# Antibody Fv design against lipid A biosynthesis lauroyl acyltransferase

Target, lipid A biosynthesis lauroyl acyltransferase from Actinomycetes (possibly a single domain): MRNLEFLWKDATSGGGGCPALYKTEGGYVVQGIKLDDETRAQLRQLADNEDGVFVPANVLDRLREMG

Starting Fv, with heavy (HC) and light (LC) chains each numbered sequentially: VH: QVQLVQSGAEVKKPGASVKVSCKASGYTFTDFFMHWVRQAPGQGLEWMGYINPKYGYTEYNQKFKDRVTMTRDTSTSTVYMELSSLRSEDTAVYYCARLSARPGAGAYWGQGTLVTVSS VL: DVVMTQSPLSLPVTLGQPASISCRSSQSLEFLPGVYLLHWFQQRPGQSPRRLIYKASNRDSGVPDRFSGSGSGTDFTLKISRVEAEDVGVYYCSQGLYLPDTFGGGTKVEIK

Folding the sequences together gives this model.
């Protein structure tokens, strides 16, 4: 089990189920919108235990401002 | 070399709106967020929000959420902050600022724009 | 909102003597191990603010080395090793980890 510390979420979300970024020991957890099949098919070398999500740019771009 | 040049002082009546501009030069405009921070006379600094000029995404301090709008024009490297339904307590100097914490990026502030709200 | 509490409110100092300003946050500002999103600004009379220190301890370019920042977690300090006349002004800490960004109430440094 990973213990999550909430950092921030997509500013345009008004309710639950918002894309968000969490800190955890050793890394991050990204809460995002599931991909449709066409977009998911474009992922490179997706392993059986992997998947992708969409997040609006402001969920991740704020990390760049923190350096 | 980085410069943030703001529009001039404004005098407004309660209930009006004000739109302050901030023209950036000396760097790639879309690479850094732009913040807006205000300071009432004799008071401290108050964060209003930021805009990511690459995509136009904004975050506002909830105190201002229904009254503030931040936009940008990438062709002129200019950000705008509009505050509506002005009240006397909105009298302040309004600053734009590039406040990246990336090593070597530096921090830069505009010269400030005094907005006076009086009846 | 993260509350940033500065002390003292007013700091009269003698030229050439050290000065120390405290900043405390209502929650930890640790972003990554050893990395704190706590910044220090100086505002000289009649001027725009100027950032002195970013991420607790890193001086911005052009900031004299008599300014240093330290601290961790919720407790941070700005030190001026030898106060000069141009150091008069108001100093603010800020945090940039949690939205909304917040500033301390300021510490006015004066020459006595």
């Amino acid at each position: 089990m990973r213990n999550l510390e909430f950092l921030w979420k997509d500013a345009t979300s008004g309710g639950g189920g918002c894309p968000a970024l969490y800190k955890t020991e050793g890394g991050y957890v990204v809460q995002g919108i599931k991909l449709d099949d066409e977009t998911r098919a474009q992922l490179r070398q997706l392993a059986d235990n992997e998947d992708g999500v969409f997040v609006p740019a402001n969920v991740l771009d704020r990390l760049r401002e923190m350096g | 070399q980085v410069q943030l040049v703001q529009s001039g002082a404004e005098v407004k009546k309660p209930g009006a709106s004000v739109k302050v501009s901030c023209k950036a030069s000396g760097y790639t405009f879309t690479d850094f967020f732009m913040h807006w921070v205000r300071q009432a006379p004799g008071q401290g600094l108050e964060w209003m929000g930021y805009i990511n000029p690459k995509y136009g995404y904004t975050e506002y301090n909830q105190k201002f959420k229904d009254r503030v709008t931040m936009t940008r024009d990438t062709s002129t490297s200019t950000v705008y902050m509009e505050l509506s339904s002005l009240r006397s307590e909105d009298t302040a100097v309004y600053y734009c600022a590039r406040l990246s914490a990336r090593p070597g990026a530096g921090a830069y502030w505009g010269q400030g724009t005094l907005v006076t709200v009086s009846s | 909102d993260v509350v940033m509490t500065q002390s003292p409110l007013s700091l009269p100092v003698t030229l050439g003597q050290p000065a120390s300003i405290s900043c405390r946050s209502s929650q930890s500002l640790e972003f990554l191990p050893g990395v704190y999103l706590l910044h220090w600004f100086q505002q000289r009379p009649g001027q725009s603010p100027r950032r002195l220190i970013y991420k607790a301890s890193n001086r911005d370019s052009g900031v004299p080395d008599r300014f240093s920042g330290s601290g961790s977690g919720t407790d941070f300090t700005l030190k001026i090793s030898r106060v000069e006349a141009e150091d008069v002004g108001v100093y603010y800490c800020s945090q940039g980890l949690y939205l909304p960004d917040t500033f301390g109430g300021g510490t006015k440094v004066e020459i006595k």

All structures and binding effects described here are inferred by computation, not observed in experiments.

## CDR-L1 and the target's Leu63 and Met66

Trial 1 makes LC Phe31Leu in CDR-L1, where the ring rests against the target's Tyr28, Leu63 and Met66. When it is introduced, the predicted complex is tighter, and the variant becomes the parent, the best design so far, on which further trials build. LC Leu31 keeps only the Leu63 contact. The shorter contact list does not explain the gain, though a compact aliphatic side chain may fit this hydrophobic patch more easily.

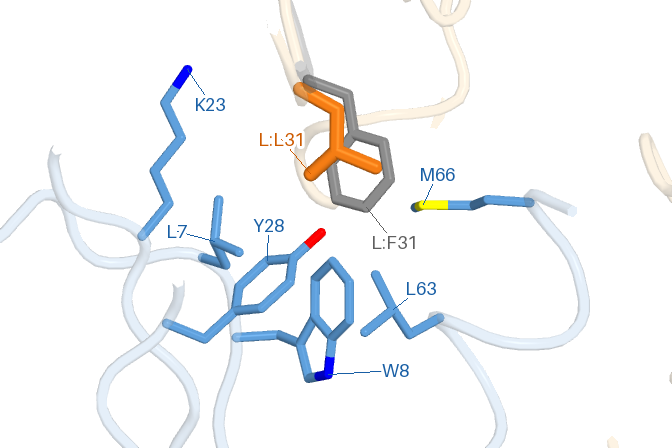
LC Phe31Leu near target Tyr28, Leu63 and Met66, with the old side chain gray, the new one orange and target residues blue. Throughout, dashed lines are the polar contacts of just the one model drawn; the description keeps to bonds found in a majority of the models.

## The contacts around target Arg62 and Glu65

Trial 2 combines HC Arg102His + LC Tyr98Leu + LC Leu99Glu. In CDR-H3, HC Arg102 forms a salt bridge with target Glu65 and lies against Arg64 and Gly67. In CDR-L3, LC Tyr98 hydrogen-bonds to target Glu5 and LC Leu99 leans on Arg62. Carrying these mutations, the binder is predicted to bind far worse than the parent. No reliable pose emerges, so the cause is uncertain, although the lost charge pairing is a candidate.

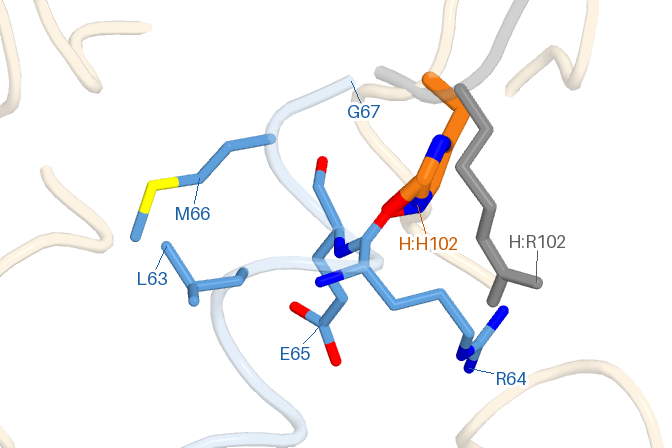
HC Arg102His beside target Arg64, Glu65 and Gly67.

Trial 3 tests HC Tyr50Glu + HC Thr58Ser + LC Leu37Asp. In CDR-H2, HC Tyr50 lies against target Arg62 and HC Thr58 grazes Ala11, while LC Leu37 in CDR-L1 contacts Met66. Given this set, the model expects greatly diminished binding. It cannot place the variant with confidence. Carboxylates are costly to bury and may be poor substitutes for the packing these sites provide.

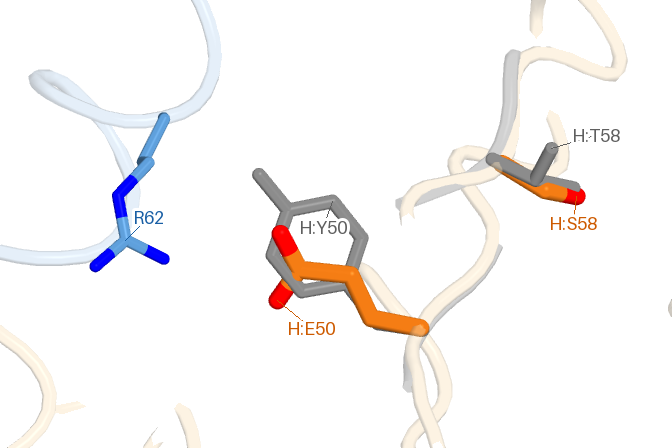
HC Tyr50Glu + HC Thr58Ser near target Arg62, with the variant overlaid on the parent's pose.

Trial 4 brings in HC Ser100Thr + LC Gly96Arg + LC Tyr98Asn. HC Ser100 in CDR-H3 just reaches target Glu65, the LC Gly96 backbone in CDR-L3 bonds to Arg62, and LC Tyr98 bonds to Glu5. Upon mutation, the complex is predicted to form less readily. HC Thr100 bonds to the Glu65 backbone and LC Arg96 preserves its backbone bond, but LC Asn98 leaves Glu5. Added positive charge near target Arg62 could be unfavorable, though no mutation is isolated.

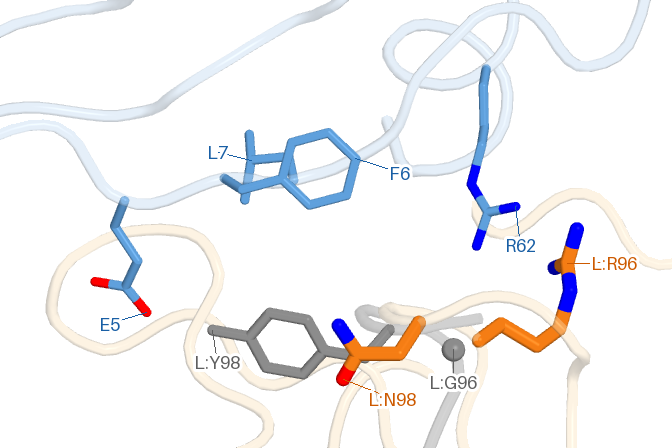
LC Gly96Arg + LC Tyr98Asn with target Glu5, Phe6, Leu7 and Arg62.

Trial 5 makes only HC Ala101His. This CDR-H3 alanine pairs its backbone with that of target Glu65 and touches Met66. With histidine introduced, the modelled complex is much weaker. There is no dependable pose to inspect, but the imidazole may suit the nonpolar contact poorly or disturb the backbone pairing.

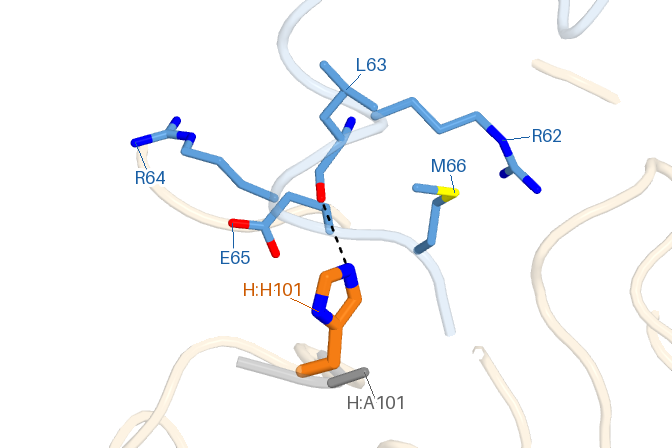
HC Ala101His beside target residues Arg62 to Met66.

## CDR-H2, CDR-L1 and the target's C-terminal end

Trial 6 combines HC Glu59Asp + LC Leu32Arg + LC Leu37Met. HC Glu59 in CDR-H2 skims target Lys9 and Ala11, LC Leu32 in CDR-L1 skims Tyr28, and LC Leu37 sits on Met66. Carrying all three, the binder improves in predicted binding and becomes the parent. HC Asp59 settles against Ala11, and LC Arg32 hydrogen-bonds to the Gly67 backbone. LC Met37 stays on Met66, now joined by LC Leu31 and LC Leu97. The long arginine's reach and the fuller hydrophobic cover could both contribute.

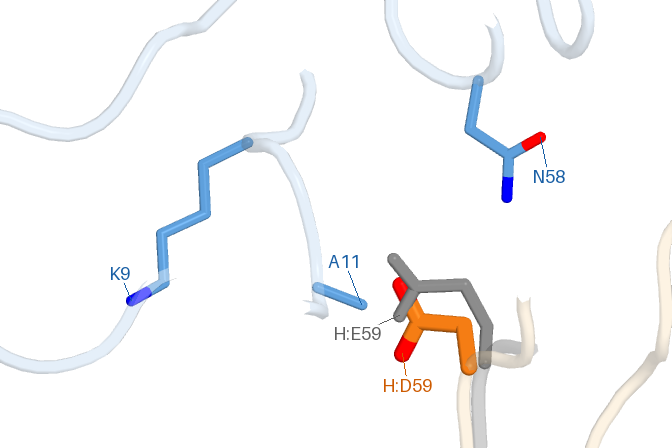
HC Glu59Asp with target Lys9, Ala11 and Asn58.

Trial 7 restores two starting residues with LC Leu31Phe + LC Arg32Leu. In this parent, LC Leu31 contacts target Tyr28, Leu63 and Met66, and LC Arg32 holds Gly67. Given the reversions, the model expects diminished binding. LC Phe31 still meets Leu63 and Met66 and adds a backbone bond to Lys23, but the Gly67 bond disappears and LC Leu97 leaves Met66. This supports the leucine and arginine as a pair without separating their roles.

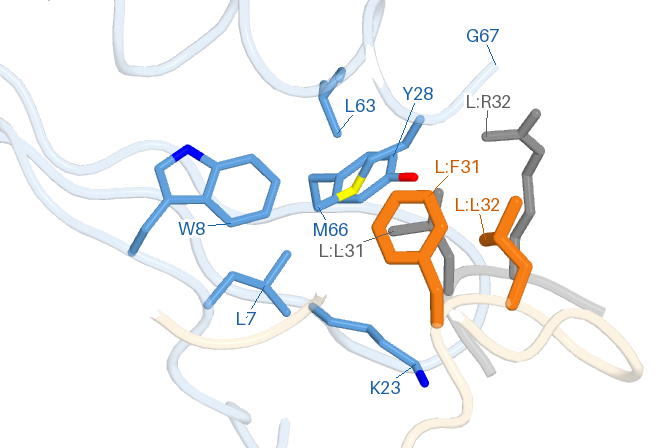
LC Leu31Phe + LC Arg32Leu near target Lys23, Tyr28, Leu63, Met66 and Gly67.

## Along the target helix, from Ala57 to Met66

Trial 8 tests HC Phe33Ile + HC Tyr57Asp + HC Ala101Tyr. HC Phe33 in CDR-H1 spans target Asp61, Arg62 and Glu65, HC Tyr57 in CDR-H2 covers Ala57 and Asn58, and HC Ala101 meets Glu65 and Met66. Upon these changes, the modelled complex forms less readily. HC Ile33 reaches only Glu65, and HC Asp57 comes close to the like-charged Asp61, so reduced packing and repulsion are plausible causes. HC Tyr101 keeps the backbone pairing, suggesting that bulk alone does not explain the histidine result.

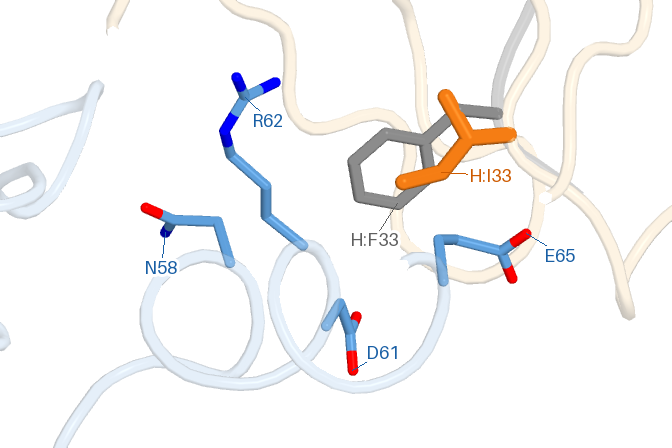
HC Phe33Ile with target Asn58, Asp61, Arg62 and Glu65.

Trial 9 makes HC Ser100Arg + LC Leu31Lys + LC Arg32Pro. The serine brushes target Glu65, the leucine occupies the patch around Leu63, and the arginine bonds to Gly67. When these are introduced, the predicted complex is far weaker. No trustworthy pose is found. Crowding at HC 100, charge on a hydrophobic patch and proline's inability to donate a hydrogen bond are all possible reasons.

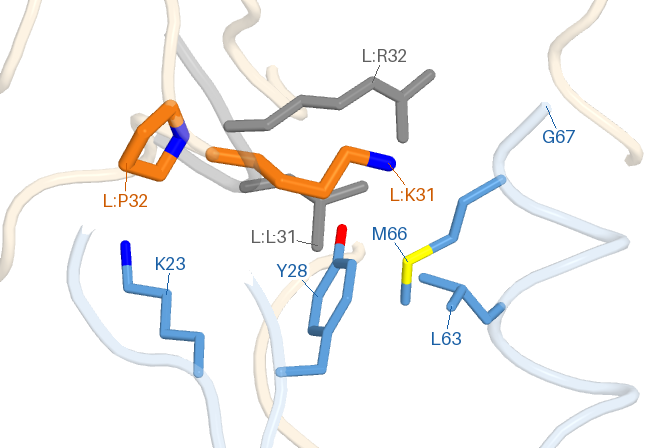
LC Leu31Lys + LC Arg32Pro overlaid on the parent's pose, near target Tyr28, Leu63, Met66 and Gly67.

## The flanks near target Asn58 and Glu5

Trial 10 pairs HC Tyr57Arg + LC Tyr98Phe, replacing tyrosines that contact target Ala57 and Asn58, and Glu5, respectively. Carrying both, the binder is about unchanged in predicted binding, and the parent stays. HC Arg57 forms a salt bridge with Asp10, bonds to Thr12 and touches Pro56. LC Phe98 loses the Glu5 bond, while HC Tyr50 gains one to Arg62. Gains and losses may cancel, or these flanking contacts may matter little.

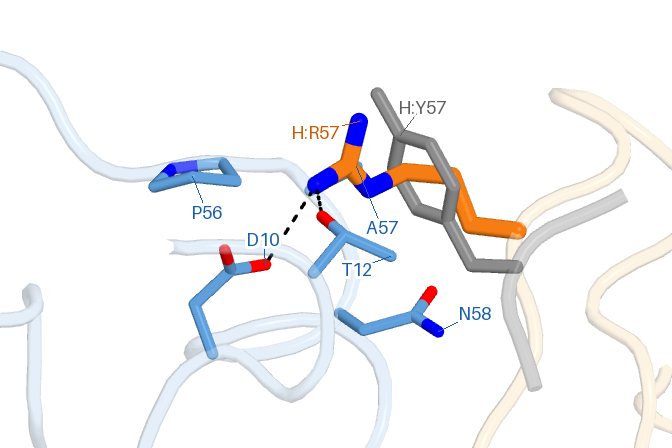
HC Tyr57Arg with target Asp10, Thr12, Pro56, Ala57 and Asn58.

Trial 11 combines HC Tyr57His + HC Arg102Thr + LC Leu97Lys. HC Tyr57 covers target Ala57 and Asn58, HC Arg102 pairs with Glu65, and LC Leu97 in CDR-L3 touches Met66 while its backbone bonds to Arg62. Given these mutations, expected binding is diminished. HC His57 retains only Asn58, and HC Thr102 bonds to the Arg64 backbone without a salt bridge. LC Lys97 pairs with Glu5 but approaches Lys23 and leaves Met66. The new flanking salt bridge apparently cannot offset the losses along the helix.

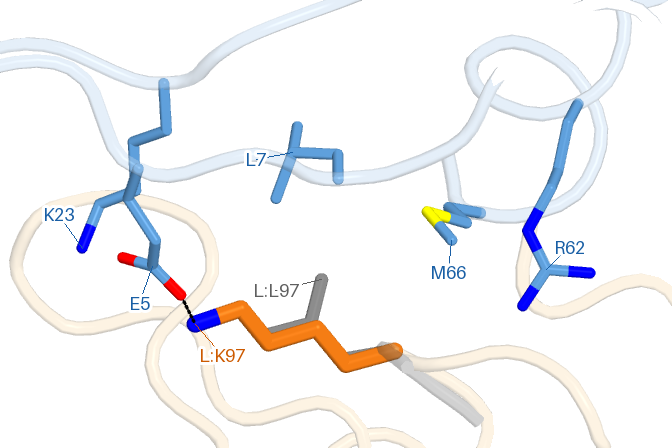
LC Leu97Lys with target Glu5, Leu7, Lys23, Arg62 and Met66.

## The pocket for target Arg62 and its surroundings

Trial 12 makes LC Asp101Glu in CDR-L3, where the aspartate forms a salt bridge with target Arg62. Upon this mutation, the complex is predicted to form about as readily, so aspartate is kept. Glutamate preserves the bridge, suggesting that either acidic side chain can reach.

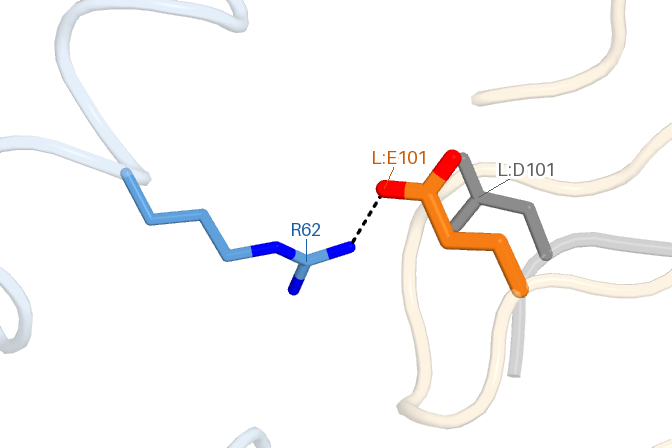
LC Asp101Glu beside target Arg62.

Trial 13 tests HC Phe33Tyr + HC Ser100Asn + LC Arg32Tyr. The phenylalanine spans target Asp61, Arg62 and Glu65, the serine grazes Glu65, and the arginine bonds to Gly67. With these introduced, the modelled complex is much weaker. HC Tyr33 loses Arg62, and LC Tyr32 loses the Gly67 bond. HC Asn100 bonds to Glu65, but the HC Arg102 salt bridge vanishes, perhaps because the larger neighbor competes for that glutamate.

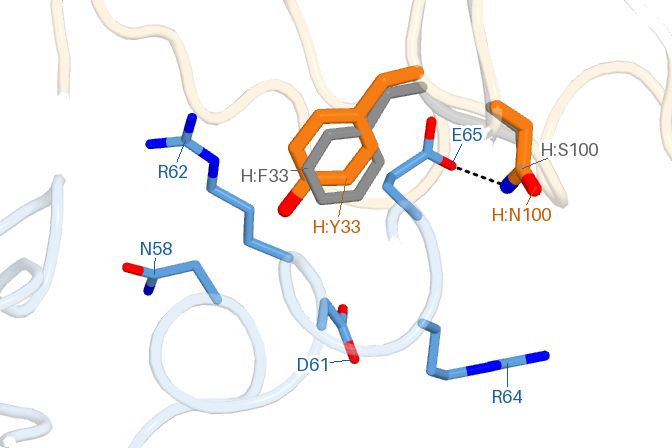
HC Phe33Tyr + HC Ser100Asn with target Asp61, Arg62, Arg64 and Glu65.

Trial 14 makes HC Tyr57Arg + HC Ser100Lys + LC Tyr98Phe, at sites facing target Ala57 and Asn58, Glu65, and Glu5, respectively. Carrying this set, the binder is severely impaired in predicted binding. Only HC Ser100Lys separates it from trial 10, which implicates the lysine. It presses on Glu65 without forming a salt bridge, while HC Phe33 loses its backbone bond to Glu65 and HC Ala101 leaves Met66. The site probably lacks room for a long side chain.

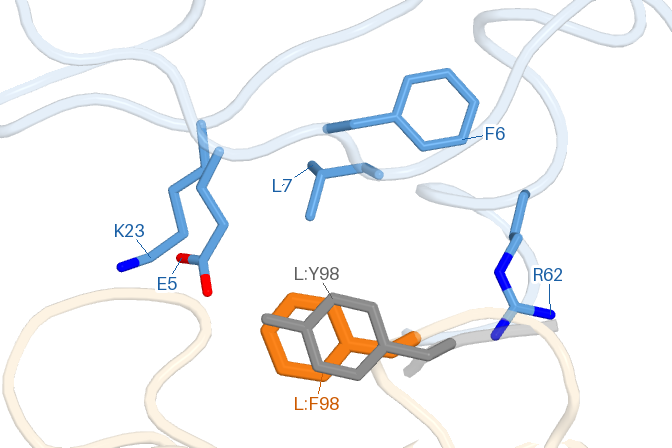
LC Tyr98Phe with target Glu5, Phe6, Leu7, Lys23 and Arg62.

Trial 15 combines HC Phe33Met + HC Tyr57His + LC Leu99Phe. HC Phe33 and LC Leu99 both rest on target Arg62, and HC Tyr57 covers Ala57 and Asn58. Given these changes, the model expects reduced binding. HC Met33 keeps Asp61 and Glu65 but misses Arg62, LC Phe99 only grazes that arginine, and HC His57 loses Ala57. A looser enclosure of Arg62 is a likely contributor.

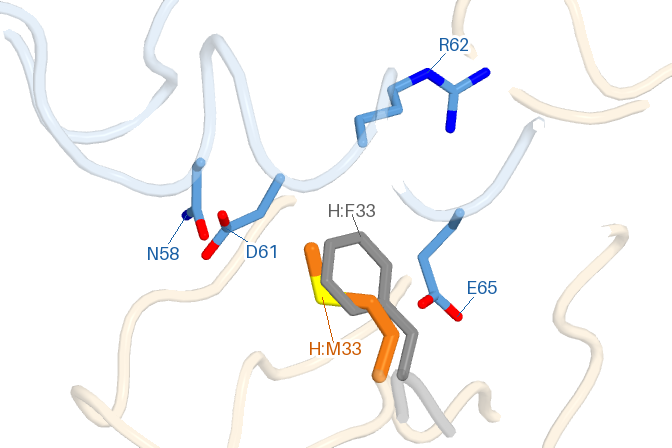
HC Phe33Met with target Asn58, Asp61, Arg62 and Glu65.

Trial 16 pairs HC Thr58Pro + LC Tyr98His. The threonine lightly touches target Ala11 and Asn58, and the tyrosine lies against Glu5 and bonds to it. Upon mutation, the complex is predicted to form more readily, and both changes are kept. HC Pro58 remains peripheral, and LC His98 gives up Glu5 to graze Arg62. HC Tyr57 trades packing on Asn58 for a backbone bond. HC Tyr50 bonds to Arg62, as it did without net benefit in trial 10. Proline may steady CDR-H2, but the contacts offer no clear explanation.

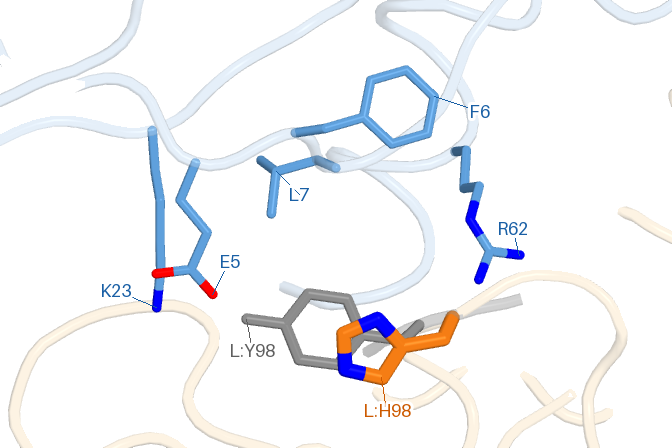
LC Tyr98His with target Glu5, Phe6, Leu7, Lys23 and Arg62.

## The resulting Fv

The best design carries HC Thr58Pro + HC Glu59Asp + LC Phe31Leu + LC Leu32Arg + LC Leu37Met + LC Tyr98His. Its predicted binding is far better than that of the starting Fv, with moderate confidence in the modelled interface.

Final sequence: VH: QVQLVQSGAEVKKPGASVKVSCKASGYTFTDFFMHWVRQAPGQGLEWMGYINPKYGYPDYNQKFKDRVTMTRDTSTSTVYMELSSLRSEDTAVYYCARLSARPGAGAYWGQGTLVTVSS VL: DVVMTQSPLSLPVTLGQPASISCRSSQSLELRPGVYMLHWFQQRPGQSPRRLIYKASNRDSGVPDRFSGSGSGTDFTLKISRVEAEDVGVYYCSQGLHLPDTFGGGTKVEIK

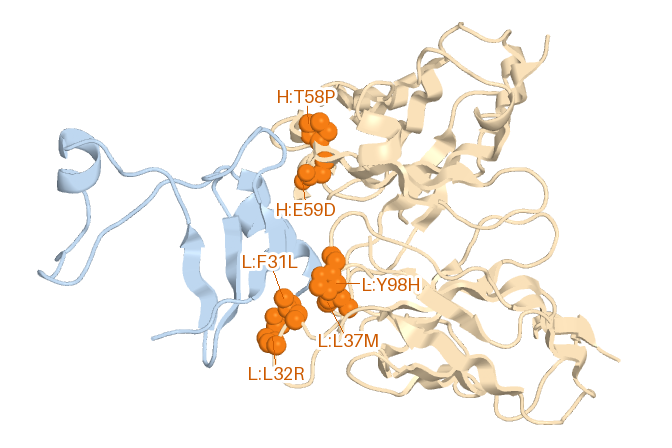
The final complex, with the target pale blue, the binder pale orange and side chains that differ from the start as orange spheres.

## What the target wants from a binder

The predictions favor a binder centered on the target's C-terminal helix, though most side-chain preferences are inferred from combined mutations. Target Arg62 is best served by an acid at LC 101, backbone hydrogen bonds from LC 96 and 97, and packing from HC Phe33, HC Tyr50 and LC Leu99. At target Glu65, the favored arrangement is a salt bridge from HC Arg102, backbone pairing with HC Ala101 and a small serine at HC 100.

Target Leu63 and Met66 suit flexible nonpolar partners, namely LC Leu31, LC Met37 and LC Leu97. The backbone at the target's end takes hydrogen bonds from the long donors LC Arg32 and LC Lys55. The flanks appear more tolerant: the bond to target Glu5 is dispensable, and the best design has histidine at LC 98 and proline and aspartate at HC 58 and 59.

The clearest things to avoid are lysine at HC 100 and histidine at HC 101. The predictions also lean against other enlargements of HC 100, charges at the nonpolar contacts, an acid at HC 57 near target Asp61, and replacing HC Phe33 or HC Arg102.